# Side-chain chemistry of a nanobody against a Calx-beta domain

A protein surface built mostly from small residues gives a binder little to hold. The site considered here, on a Calx-beta domain-containing protein from Hyphomicrobiales, was made largely of threonine, alanine, valine and proline, spread over β-strands and loops. A binder had to cover these modest nonpolar patches while accommodating the hydroxyls, exposed backbone and acidic side chain among them.

The target sequence was: MSRSAVFVVTLSKASTQTVTVAYTTAPGTAVAPSDFTAESGTLTFLPGQTTKQIMVPVRDTLPGTVDEEFTVVLSAPTNATLATSSAPCTIPGEDALSGPVVSINNVSVPNP

The starting binder, a 112-residue nanobody, was: EVQLVESGGGLVQAGGSLRLSCVASGIDLELQSFAWYRQPPGNERDWVATIVGDFIKYADSVKGRFTVSRDNAKNTLYLQMNSLEPEDTATYYCWDAINSIWGQGTLVTVSS

The two are predicted to dock like this:
Amino acid sequence: MSRSAVFVVTLSKASTQTVTVAYTTAPGTAVAPSDFTAESGTLTFLPGQTTKQIMVPVRDTLPGTVDEEFTVVLSAPTNATLATSSAPCTIPGEDALSGPVVSINNVSVPNP
Amino acid sequence: EVQLVESGGGLVQAGGSLRLSCVASGIDLELQSFAWYRQPPGNERDWVATIVGDFIKYADSVKGRFTVSRDNAKNTLYLQMNSLEPEDTATYYCWDAINSIWGQGTLVTVSS
């Protein structure tokens, strides 16, 4: 029924401070709202937390279309730096044998 | 109210250059996900480029020839198009992914 792309954001180690990171979806050949639901917000890692997820609802493409791509972009970190600031997600265009579309990407935000 | 207004299109000879502008009102360009798309005559809209903060991605067909930039003080998104080819002829649209808002478009015609 519903499908989500899941992006995992990981700190390289736990911080004694609160870490925040802004995120947003960036279109490409996949566009909102037809191919995915645009999302933006802020991830908050409380002291000791190292993992957060971003869930982006996606929709099946029409049969016979090519794969389409969008990206999740991270920005504006506090109490951390970004090792990787973006991660792509491909929405398959053929074979609508669709379970949940899962894209797992680790973004390391080292504690200075 | 969110509005996007494109300008700068016109007739140019192959090998020439144009700079398109997209003036945004009601939204802050720095905080949102924006894209340029184009629609060749009689064809579907094609993705050209995306900008989110410092993240920029280009379609392969324009990579190396087109450059996206942003002027936050003027709340204006630019598309610098160099080495134009007749195949670049299209109506160019600025698009806000989060609000799903399109501009009116500006026509670019590249003559051989």

Residues are numbered sequentially along each chain, not by an antibody numbering scheme. All structures and binding outcomes here were computed, and none was measured in an experiment.

In the starting model, the nanobody's framework residues Y37 and W47 lay against the target loop around G28, while T50, W95 and A97 gathered around target P27. From CDR2, V52 and F55 covered the neighbouring strands and K57 formed a salt bridge with target E69. A script chose the mutations, making each mutant from the best design so far, against which it was then compared.

## F55L and A97L

The first mutant put leucine in place of F55, which lay across target A26, T71, V73 and S86, and of CDR3 residue A97, which touched target P27. Predicted affinity was lower, and the starting design was retained. The mutant could not be placed reliably on the target. Leucine may have been a poor substitute for the flat ring or too bulky at position 97, but the two effects could not be separated.

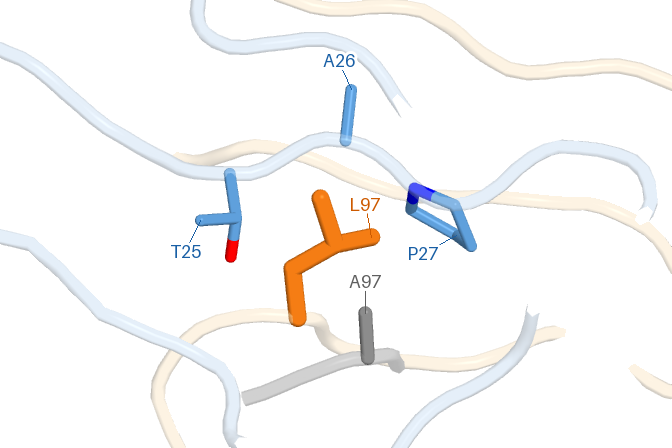
A97L beside target T25, A26 and P27, with the old side chain gray, the new one orange and the target's residues blue, as in all close-ups. The close-ups each come from a single predicted structure, whose polar contacts are dashed; the text goes by what most predictions agree on, which may be fewer bonds.

## S33E

In CDR1, S33 formed a hydrogen bond with the backbone of target T25. Its replacement by glutamate was predicted to be damaging and was discarded. No dependable binding geometry emerged. A long, charged side chain was probably hard to accommodate so close to the target backbone.

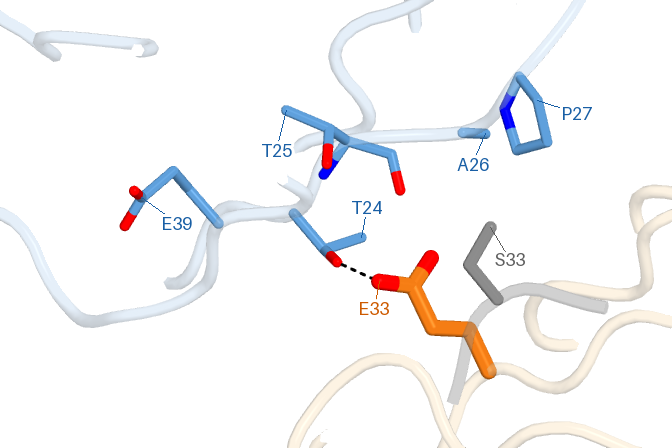
S33E with target T24, T25, A26, P27 and E39.

## S33V and A97Q

This mutant exchanged the same hydrogen-bonding serine for valine, and A97, resting on target P27, for glutamine. The pair was predicted to stabilize the complex, and it became the best design so far. V33 packed against target T24, A26 and P27, while Q97 hydrogen-bonded to both the backbone and side chain of target T25 and reached A38. The polar contact with T25 had thus passed to CDR3, and CDR1 supplied nonpolar surface instead. Either change, or both, could have produced the gain.

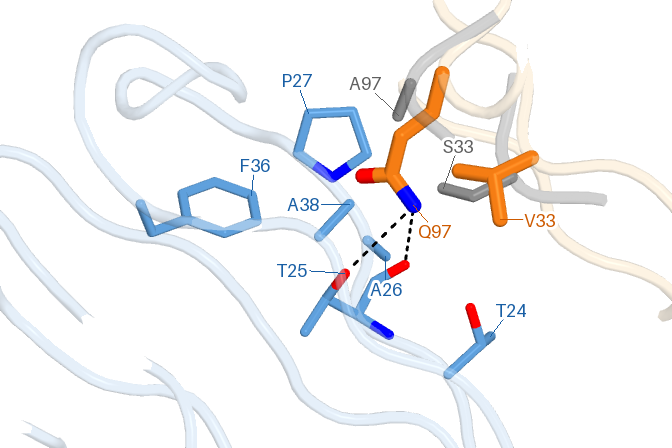
A97Q and S33V with target T24, T25, A26, P27, F36 and A38.

## V52W and S100D

Two marginal contacts were altered together: V52, by now only grazing target T24 and A26, became tryptophan, and CDR3 residue S100, at the edge of target P33, became aspartate. Predicted affinity was much lower, so neither was kept. The mutant's position on the target was uncertain. The large indole may have lacked room, or a carboxylate may have been unwelcome beside the nonpolar proline.

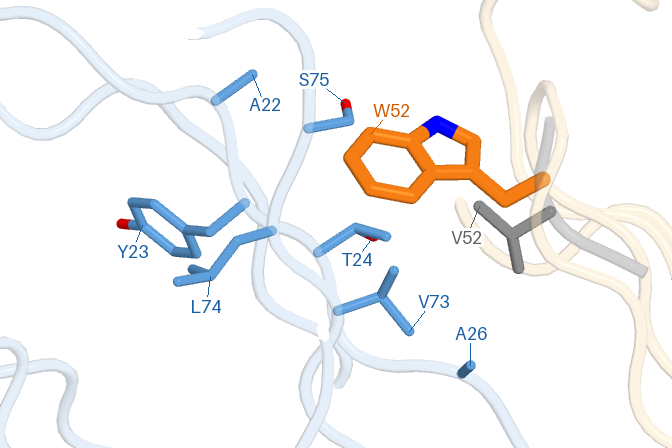
V52W with target A22, Y23, T24, A26, V73, L74 and S75.

## V33P and S100G

Proline replaced V33, which contacted target T24, A26 and P27, and glycine replaced S100, removing the side chain that brushed target P33. The mutations were predicted to be tolerated, leaving the best design so far unchanged. The new proline touched only target T24, and G100 made no lasting contact. Apparently the contacts given up mattered little, unless the two changes compensated for each other.

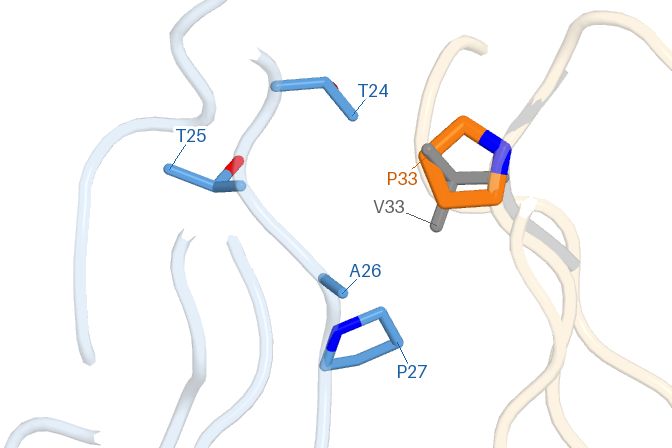
V33P with target T24, T25, A26 and P27.

## F55Q

The ring of F55, packed on target T71, V73 and S86, was exchanged for a glutamine amide. This was predicted to destabilize the complex severely and was not adopted. Q55 formed a hydrogen bond with target S85 and binder V52 gained contact with V73, but the ring's packing disappeared, as did the salt bridge from K57 to target E69. The new hydrogen bond seemed poor compensation for a broad nonpolar face that may also have held CDR2 in position.

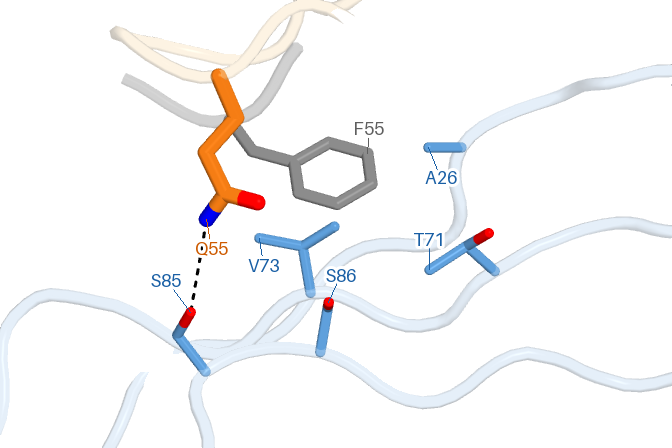
F55Q with target A26, T71, V73, S85 and S86.

## D28T and S100I

D28, a CDR1 residue with no persistent target contact, became threonine, and S100, still barely reaching target P33, became isoleucine. The combination was predicted to be advantageous, and both mutations were carried forward. Binder T28 remained out of contact, whereas I100 packed against the target proline. Burial of that ring was the more visible explanation, although an indirect benefit from removing the charge at position 28 could not be excluded.

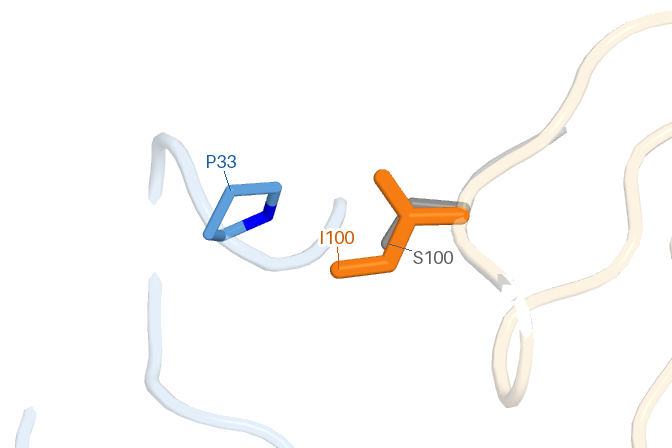
S100I beside target P33.

## V33S and T50H

Both mutations concerned residues that packed on target P27. V33 reverted to serine, and T50 of CDR2, which also hydrogen-bonded to that proline's backbone, became histidine. Predicted affinity fell sharply, and the pair was rejected. There was no trustworthy model of the complex. Serine at position 33 had been compatible with a defined interface in the starting design, which cast more suspicion on the bulky histidine without establishing it as the cause.

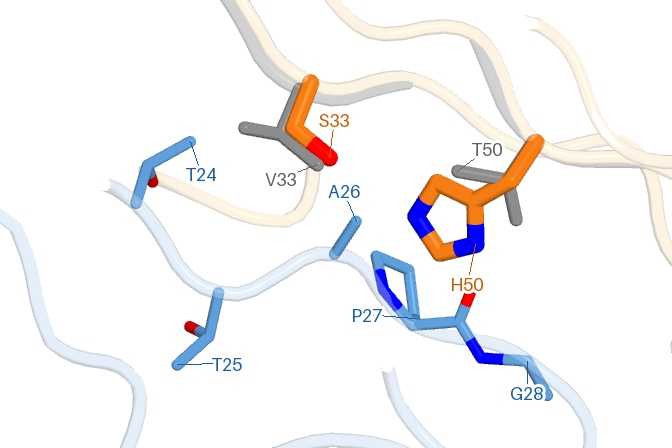
T50H and V33S, with the mutant laid onto the earlier design's pose, beside target T24, T25, A26, P27 and G28.

## F55I

Isoleucine was substituted for F55, whose ring still covered target T71, V73 and S86. The mutation was predicted to be highly damaging, and phenylalanine stayed. I55 reached only V73, and the salt bridge between binder K57 and target E69 was again lost. Read alongside the glutamine and leucine mutants, this suggested that hydrophobicity alone was insufficient and that the ring's breadth and shape mattered.

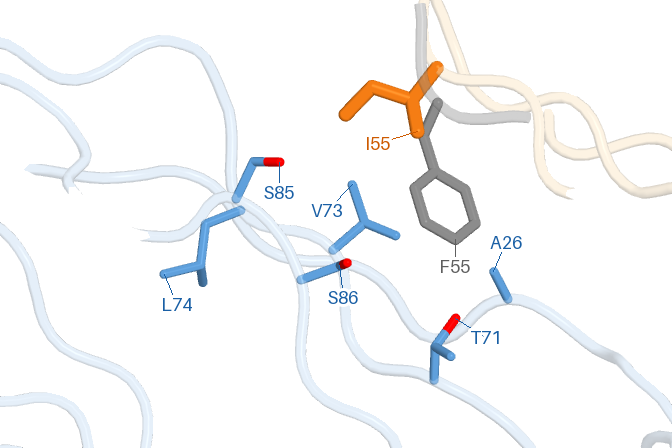
F55I with target A26, T71, V73, L74, S85 and S86.

## V33I and W95Y

V33, in contact with target P27, was lengthened to isoleucine, while W95 of CDR3, lying on target P27, V31 and A32, became tyrosine. Predicted affinity was essentially unchanged, and the mutant was not taken forward. I33 touched target T24 and P27. Y95 kept the packing on P27 and V31 and hydrogen-bonded to the backbone of A32, while binder Q97 gained contact with P27. These contacts did not explain the absence of a net gain.

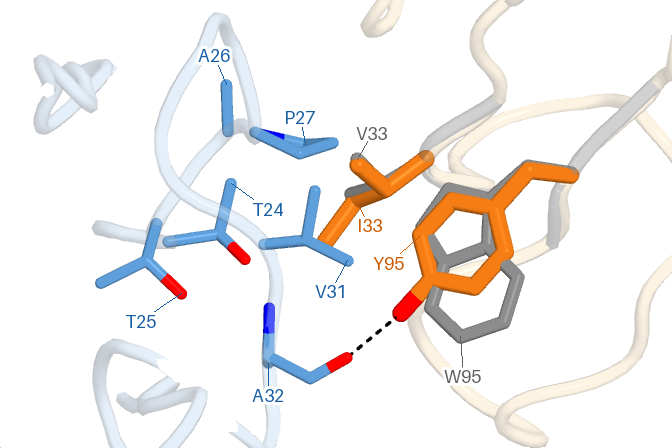
V33I and W95Y with target T24, T25, A26, P27, V31 and A32.

## I98F

CDR3 residue I98, which had no consistent contact with the target, was changed to phenylalanine. The substitution was predicted to be neutral, so isoleucine was retained. F98 did not engage the target either, and its added nonpolar surface presumably had nothing there to bury.

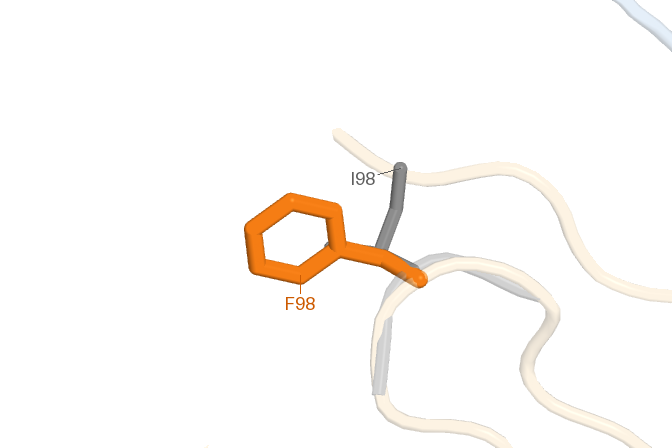
I98F, with no target residue close enough to be drawn.

## W95K

Lysine took the place of W95 and its packing on target P27, V31 and A32. A large destabilization of the complex was predicted, and the mutation was dropped. The prediction did not settle on a credible binding mode. A flexible, charged chain was probably ill suited to a nonpolar patch that had accepted both tryptophan and tyrosine.

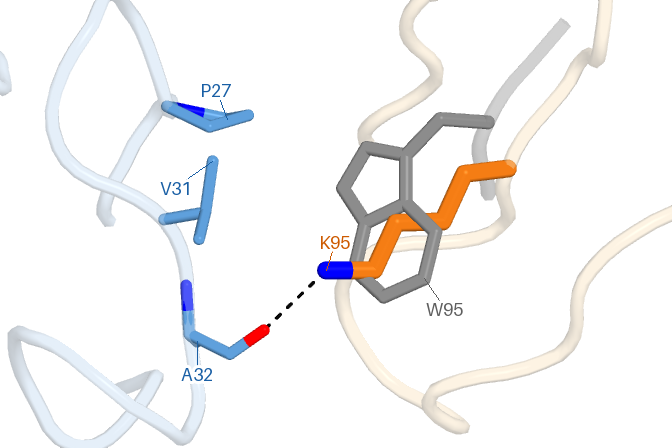
W95K with target P27, V31 and A32.

## T50F and Q97L

Phenylalanine replaced T50, which packed on target P27 and bonded to its backbone. Leucine replaced Q97, which bonded to target T25 and touched A38. Together they were predicted to be severely damaging and were set aside. No convincing arrangement of the complex was obtained. Neither new side chain could form the hydrogen bonds of its predecessor, and the ring may also have crowded the target loop.

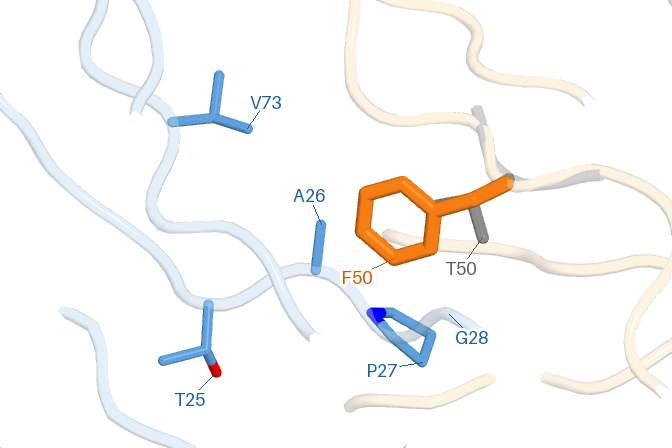
T50F, with the mutant laid onto the earlier design's pose, beside target T25, A26, P27, G28 and V73.

## T50I and Q97E

The same partners of target P27 and T25 were changed to residues closer in shape, T50 to isoleucine and Q97 to glutamate. Predicted affinity was far lower, and the best design so far stood. The binding geometry was again unresolved. Isoleucine lacks threonine's hydroxyl, and glutamate, unlike glutamine, cannot donate a side-chain hydrogen bond to a backbone carbonyl. Loss of either donor could have been responsible.

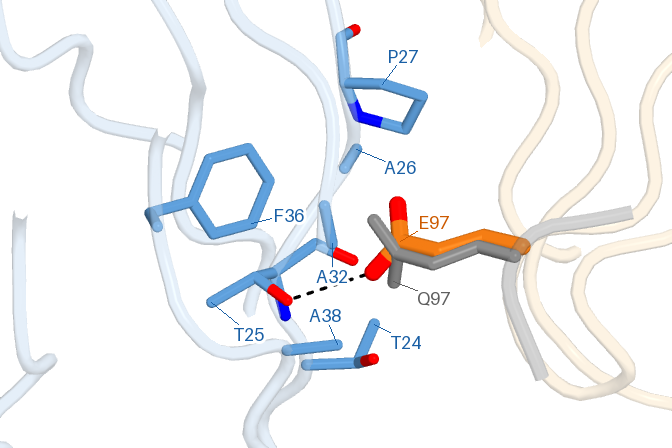
Q97E with target T24, T25, A26, P27, A32, F36 and A38.

## W95Y

W95, packed on target P27, V31 and A32, was changed to tyrosine, this time with V33 left in place. Predicted affinity was higher, and this mutant became the best design so far. Y95 preserved the packing on P27 and V31 and hydrogen-bonded to the backbone of A32, against which binder I100 now also packed. Tyrosine appeared to suit the loop by combining an aromatic face with a well-placed hydroxyl. The earlier neutral result suggested that V33I had offset this benefit.

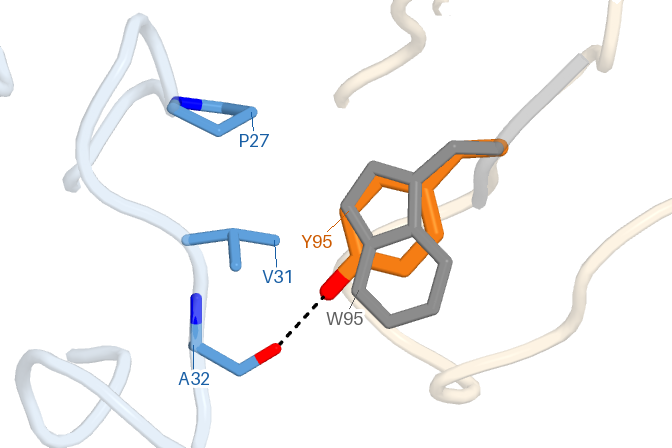
W95Y with target P27, V31 and A32.

## V52I and Y95A

V52, in slight contact with target T24 and A26, became isoleucine, and alanine replaced Y95, the partner of target P27, V31 and A32. The pair was predicted to destabilize the complex strongly and was not retained. I52 packed on target T24 and V73, but A95 made no stable contact. Binder Q97 exchanged its hydrogen bonds with target T25 for one to the A32 backbone and packing on P27, and F55 lost contact with target T71. Removal of the tyrosine ring was the likelier cause of this rearrangement, although V52I was never tested alone.

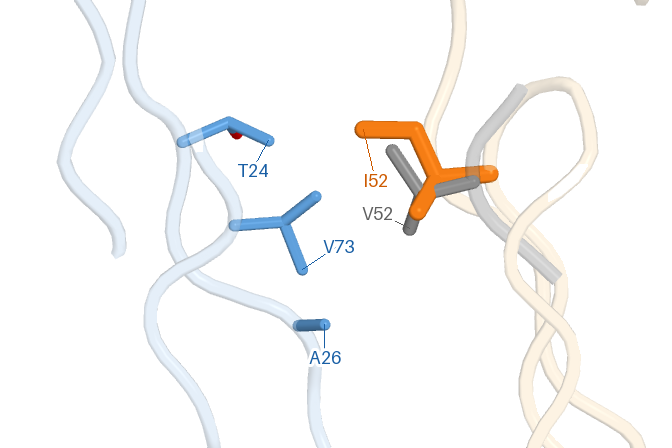
V52I with target T24, A26 and V73.

## The resulting design

The best design overall carried D28T, S33V, W95Y, A97Q and S100I. Its predicted affinity was much higher than that of the starting nanobody, although the interface was modelled with only moderate confidence.

Its sequence was: EVQLVESGGGLVQAGGSLRLSCVASGITLELQVFAWYRQPPGNERDWVATIVGDFIKYADSVKGRFTVSRDNAKNTLYLQMNSLEPEDTATYYCYDQINIIWGQGTLVTVSS

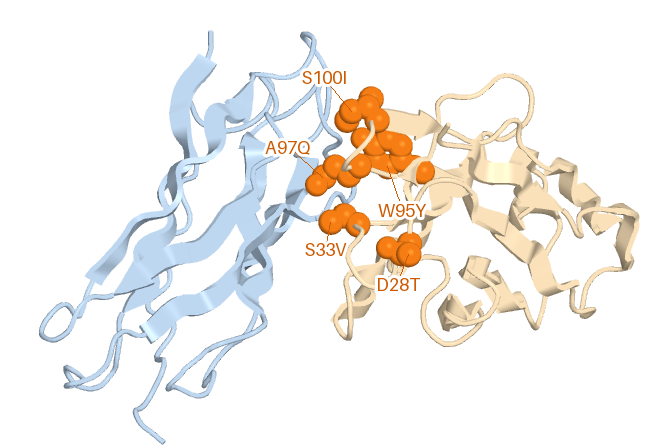
The whole final complex, with the target pale blue, the binder pale orange and the side chains that differ from the start shown as orange spheres.

## What the target wants from a binder

The predictions favored aromatic rings at two binder positions. At 55, phenylalanine spanned target T71, V73 and S86 and appeared to support the salt bridge from K57 to target E69. At 95, tyrosine covered target P27 and V31 and bonded to the backbone of A32. Single mutations supported both preferences.

Between the rings, the favored designs used threonine at 50 and glutamine at 97 as hydrogen-bonding partners for target P27 and T25. Modest nonpolar side chains completed the fit, with valine at 33 against target T24 and P27 and isoleucine at 100 against target A32 and P33. These preferences rested mainly on paired mutations and were less certain. Framework residues Y37, W47 and W102 contacted the target loop from G28 to V31 but were never varied.

The predictions argued against glutamate at 33, lysine at 95 and the non-aromatic replacements tried at 55. More tentatively, they disfavored larger residues at 50, tryptophan at 52, alanine at 95, leucine or glutamate at 97 and aspartate at 100. Extra nonpolar bulk brought no predicted benefit at 98, where it did not reach the target.